A largely helical surface that sets aromatic and aliphatic side chains among charged ones poses a double problem: a binder must cover the greasy groups without leaving the polar ones short of partners. Here that surface belonged to a STAS/SEC14 domain-containing protein from Rhodospirillales, and the binder was a nanobody. All structures and effects on binding were computed predictions, not measurements.

Target sequence: MGISWKIHKAENLVSFSVFGQSSLLETVDALRDLATAPDFRSGMRRLYVCDDDLTAAPGLDSTQGAFVDVLGFQIAKMFDHPATAALVYRRDNTVAADRFANTARVCDEIYARDGKGPMDRKVFEDIEDAVAWLNLPPGFRPL

Starting nanobody: DVQLVESGGGLVQPGGSLRLSCAASESIASIDFMAWYRQGPGEQRELVAVIGSDGITVYADSVKGRFTISRDNAKNMVYLLMSNLRPEDTAVYYCNRLIGGPWGQGTQVTVSS

Structure prediction before any mutation:
Amino acid sequence: MGISWKIHKAENLVSFSVFGQSSLLETVDALRDLATAPDFRSGMRRLYVCDDDLTAAPGLDSTQGAFVDVLGFQIAKMFDHPATAALVYRRDNTVAADRFANTARVCDEIYARDGKGPMDRKVFEDIEDAVAWLNLPPGFRPL
Amino acid sequence: DVQLVESGGGLVQPGGSLRLSCAASESIASIDFMAWYRQGPGEQRELVAVIGSDGITVYADSVKGRFTISRDNAKNMVYLLMSNLRPEDTAVYYCNRLIGGPWGQGTQVTVSS
């Protein structure tokens, strides 16, 4: 249950696996560990893979949206612009869609304050399509 | 890394107040977000309050209206003013930057009659 990450140094990529009940605190802890990882570079691209069973953690709801906003600010400060993110989740997964839309909104707000364009993000239902979009070889195992 | 020392905890009755302090060993003026966390007995650590360098504050629903986070960049201090304390606020309280940095020892807050 939760979130994990892997750095792919040669591909300039951080991949995230998001599954089960994913909480705000688990996301903060994962980002904290990533920020201090020896191979992390702020210029890396992001790939998020969300399982079908992804749900909001108990106690995390729309009234906690301000913490999601702060998380978006921190992510925008952690990664360089232009920001590239591929997101893999089923079209009807509303938890994933809401979480990533809110984070993207906040990141783009920060970029706009700096006179920069929005993040280069794209949503896929099939991981192989995301791999292709990132110009990675077919069958690349991001997780 | 910035060293952080929490203080101001203690034993207090329900309805009481405490002010927690967090002293930083270096300037915090460039740190975008500072936070207070807490960990109750047998519980996971949880985020309580966040304050940005621009003055934006965010609170967990369980403490909103009762707790106030503030920062004094000139003194390298972060504070948590806790009022109308309840037994469920009993925890070790930690100060840190939102992302990154080592944990301090924390300061114990105990609310009991």

Numbering runs sequentially along each chain, without an antibody scheme. Initially, binder F33, L47 and V58 lay against a target patch spanning A66 to Q74, while the CDR3 backbone hydrogen-bonded to target R32.

Incorporating R97F+L98V was predicted to boost affinity. Both positions gave up backbone hydrogen bonds to target R32, which F97 only grazed, and binder Y37 lost its bond there too. In exchange, V98 met target V70 and F73 and hydrogen-bonded through its backbone to Q74, while binder I99 gained target F73 and M78. Better nonpolar burial plausibly outweighed the losses, and this mutant became the running best.

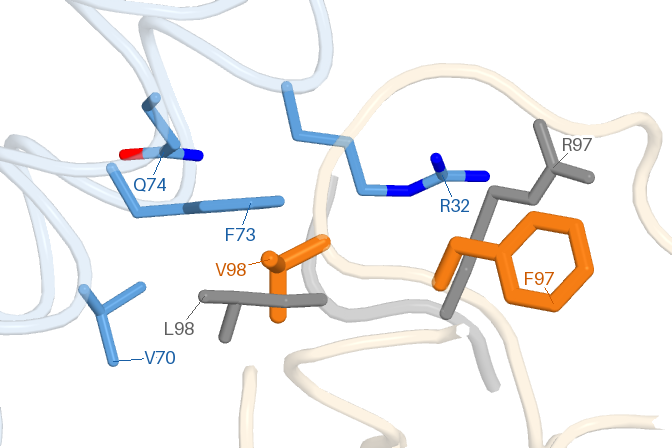
R97F+L98V beside target R32, V70, F73 and Q74, with old side chains gray, new ones orange and target residues blue. Throughout, dashed lines are the polar contacts of just the one model drawn; some don't hold up in repeat predictions, and the text doesn't count them.

G100D+G101Y yielded a binder expected to grip far less firmly than the running best. Both CDR3 glycines had made backbone hydrogen bonds to target R32, and the mutant could not be placed reliably. Side chains may have crowded this close approach.

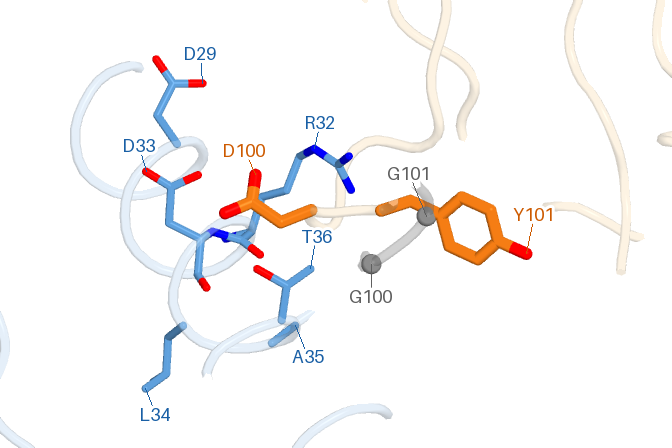
G100D+G101Y overlaid on the earlier pose, near target D29, R32 and T36.

Against the running best, D32M+F33K+G100M lost heavily on predicted affinity. In CDR1, D32 had touched target F73, and F33 had covered target D69, V70 and F73. No dependable pose emerged; a lysine on that greasy patch and a side chain at binder position 100 were both plausible liabilities.

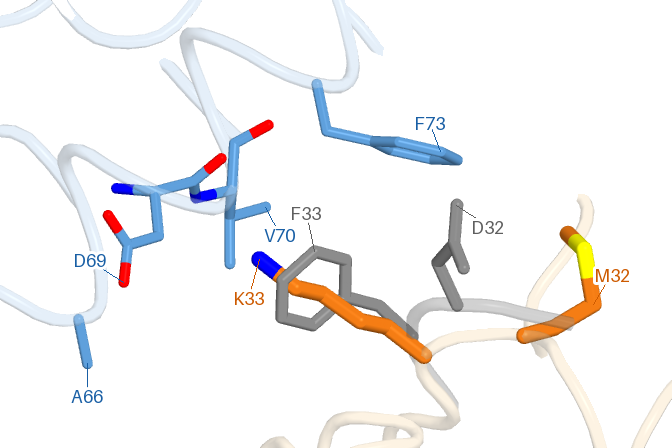
D32M+F33K overlaid on the earlier pose, near target A66, D69, V70 and F73.

For G100S+G101S, the computed verdict was a badly impaired binder. Its position on the target became uncertain. Since serine is small, the loop beside target R32 may have needed glycine's unusual backbone freedom at one or both positions.

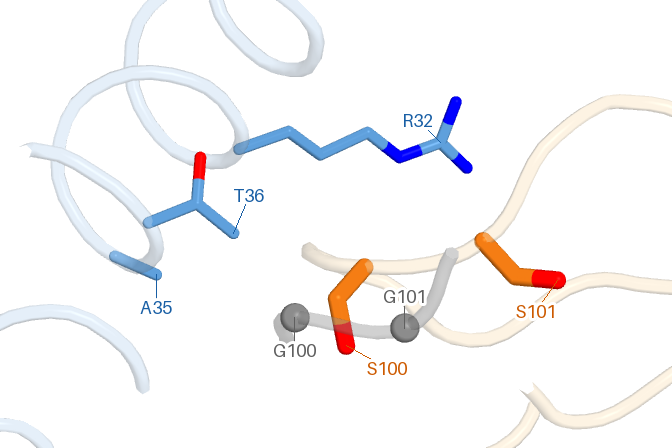
G100S+G101S with target R32, A35 and T36.

Introducing F33Y+G100K was predicted to reduce affinity sharply. It altered both the ring against target V70 and F73 and a glycine bonded to target R32. Lysine might have repelled that arginine, but without a trustworthy pose the cause stayed open.

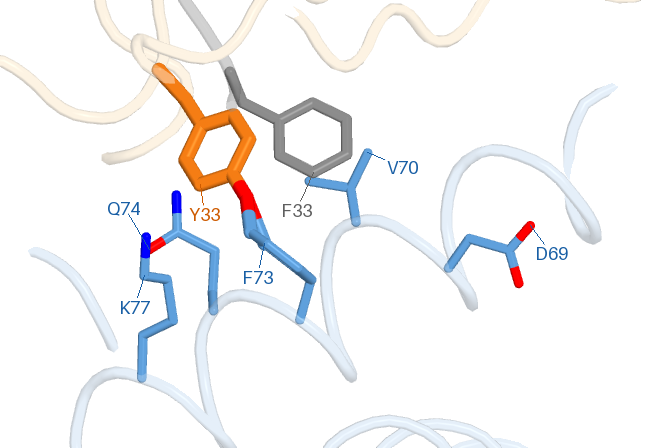
F33Y with target D69, V70, F73, Q74 and K77.

Y59N+G100E gave a binder modelled to hold the target less firmly. Y59, in CDR2, had only brushed target T63 and F67, and the new contacts were unresolved. Glutamate might seem a natural partner for target R32, but any attraction apparently did not repay the changes.

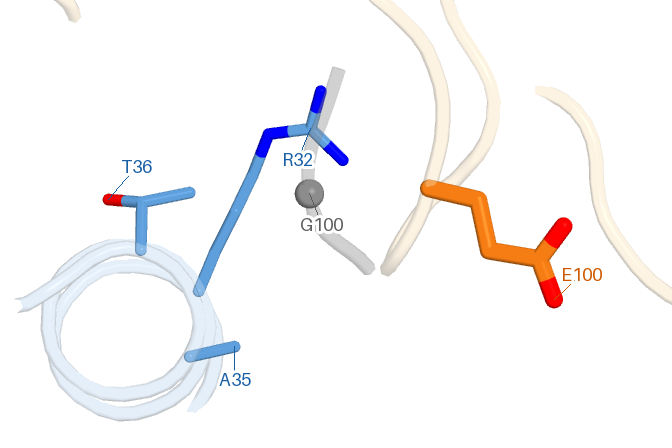
G100E with target R32, A35 and T36.

F33M+F97W fell far behind the running best on computed affinity. No convincing complex formed. Methionine removed a flat ring from target V70 and F73, while tryptophan added bulk where F97 had scarcely reached target R32; either could have been responsible.

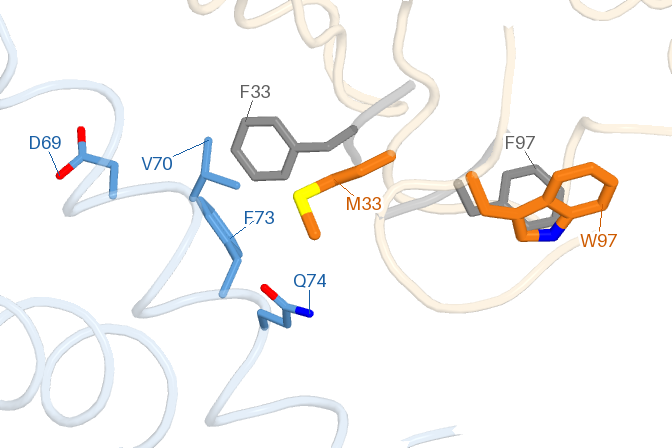
F33M+F97W with target D69, V70, F73 and Q74.

The prediction for F33M+G101L was a much poorer binder. Its pose was again unreliable. A second loss with F33M suggested that target V70 and F73 preferred an aromatic partner, although replacing the glycine bonded to target R32 confounded that reading.

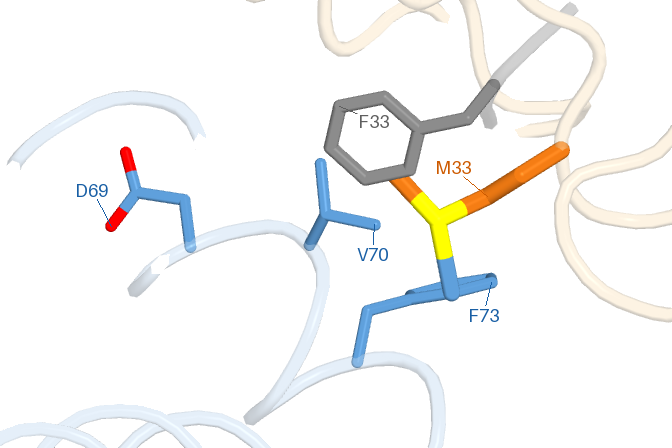
F33M with target D69, V70 and F73.

Incorporating F97R+G101E was expected to lower affinity. The restored R97 regained its backbone hydrogen bond to target R32, E101 kept the one glycine had made, and binder L47 gained target F67. However, binder G100 lost its bond to R32, hinting that the loop's exact fit around this arginine mattered.

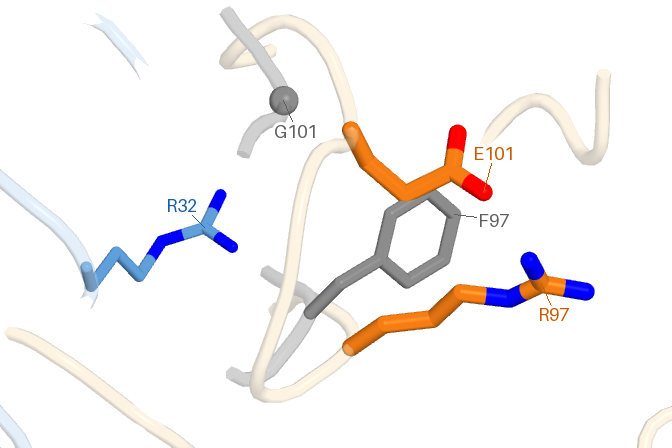
F97R+G101E with target R32.

D32E+Y59Q+V98S produced a binder with a far weaker predicted grip. It could not be positioned with confidence. Serine would offer little of the nonpolar surface that V98 had pressed against target V70 and F73, making it a reasonable suspect among the three mutations.

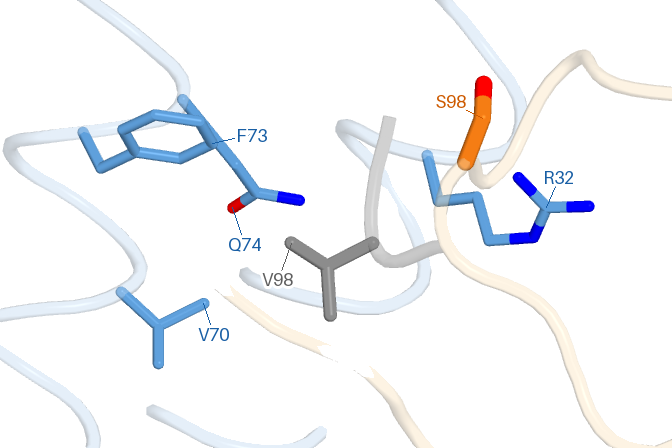
V98S overlaid on the earlier pose, near target R32, V70, F73 and Q74.

Against the running best, Y59P+G101E lost by a wide margin on modelled affinity. No clear binding mode remained. Proline could have distorted the backbone near target T63 and F67, while glutamate again replaced a glycine bonded to target R32.

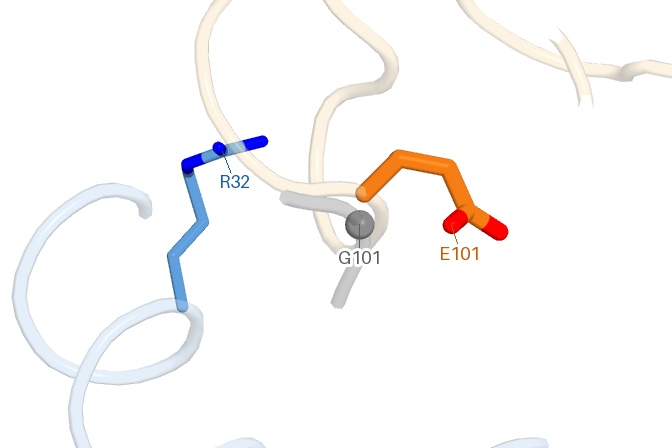
G101E with target R32.

For F33Y+G52K+Y59S, the computed verdict was an improved binder. Y33 kept a ring on target V70 and F73 but left D69; in CDR2, K52 made no lasting contact and S59 stayed peripheral. Binder L47 and V50 gained target F67, and binder D61 gained target T63, while binder I56 left target A66. Fuller coverage of F67 may have helped, though no single mutation could be credited. All three entered the running best, making G100K the likelier culprit in the earlier F33Y mutant.

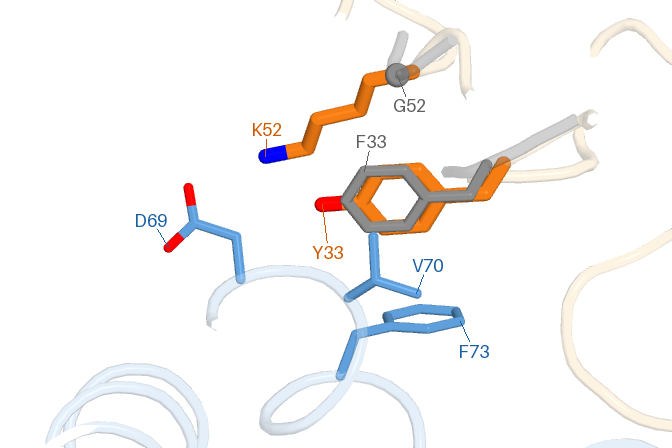
F33Y+G52K with target D69, V70 and F73.

Adding F97E+I99Y was predicted to cut affinity steeply. I99, in CDR3, had nestled among target F73, Q74, K77 and M78, and the mutant had no credible pose. Tyrosine may have been too large for that niche, or the new charge may have unsettled the loop.

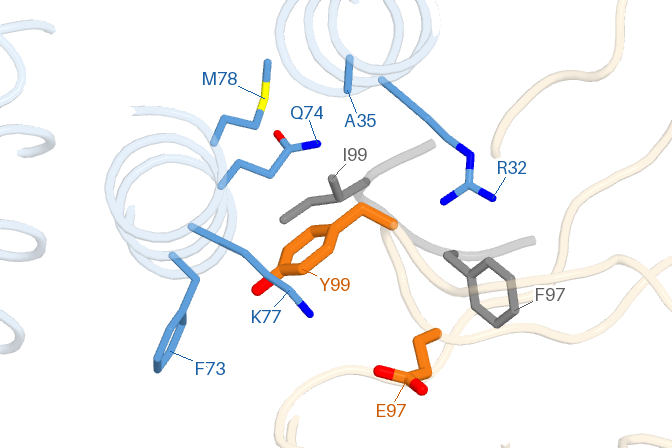
F97E+I99Y with target R32, F73, Q74, K77 and M78.

D32L+G100Y+G101Y yielded a binder expected to hold on much less firmly. G100 had hydrogen-bonded backbone to backbone with target R32, with G101 also bonding to that residue. The new arrangement was uncertain, but two bulky rings probably prevented such close contact.

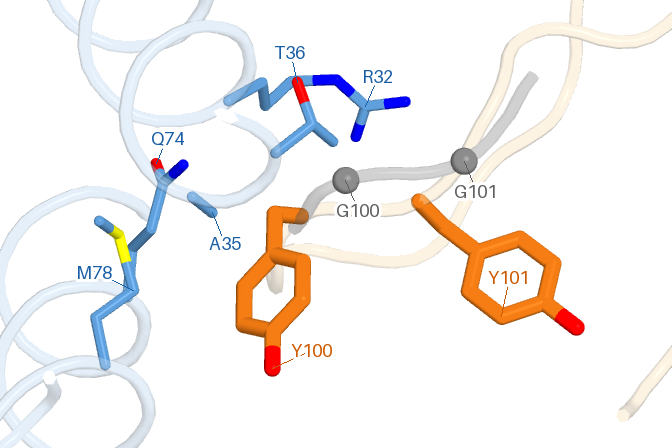
G100Y+G101Y with target R32, A35, T36, Q74 and M78.

D32E+V58A beat the running best on predicted affinity. E32 still rested on target F73, and the smaller A58, in CDR2, kept target F67 but released A66. Binder Y37 gained target D29, while binder D61 lost target T63. These modest shifts did not clearly explain the gain. Both mutations were carried forward.

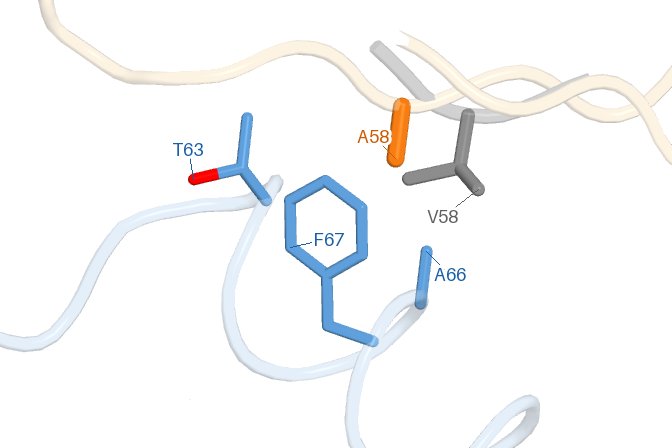
V58A with target T63, A66 and F67.

The prediction for S59G+I99L was a severely impaired binder. G59 only skimmed target F67, and L99 kept target F73, Q74 and K77 but lost M78. Target D29 lost both its contact with binder Y37 and its salt bridge with binder R45. A new hydrogen bond from binder N96 to target R32, and relief of the like-charge pairing between R45 and R32, evidently did not compensate. Leucine's different branching or glycine's flexibility may have shifted the fit.

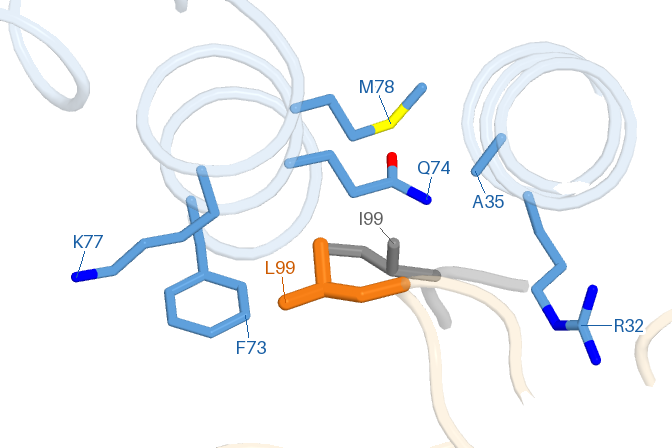
I99L with target R32, F73, Q74, K77 and M78.

The overall best therefore carried D32E+F33Y+G52K+V58A+Y59S+R97F+L98V. It had a confidently modelled interface and was predicted to bind far better than the starting nanobody.

Final sequence: DVQLVESGGGLVQPGGSLRLSCAASESIASIEYMAWYRQGPGEQRELVAVIKSDGITASADSVKGRFTISRDNAKNMVYLLMSNLRPEDTAVYYCNFVIGGPWGQGTQVTVSS

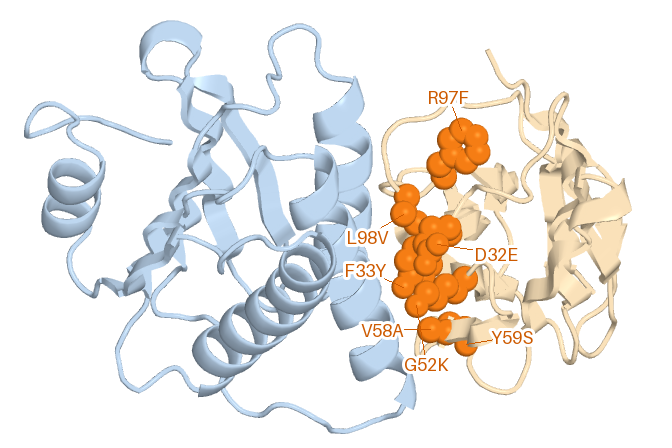
The whole final complex, with the target pale blue, the binder pale orange and the mutated side chains as orange spheres.

Taken together, the predictions favored a nonpolar cover over target F67, V70, F73 and M78. The binder supplied it with an aromatic ring at 33, the beta-branched V98 and I99, and L47, V50 and a small A58 around F67, with E32 also resting on F73. At target R32 they favored backbone hydrogen bonds from binder G100 and G101, flanked by framework Y37 and W103, while binder R45 formed salt bridges with target D29 and D33.

The predictions argued most consistently against replacing either glycine, since every mutant that did so fared worse. More tentatively, because mutations always came in groups, they disfavored a nonaromatic residue at binder position 33, a polar one at 98, and a larger or differently branched one at 99.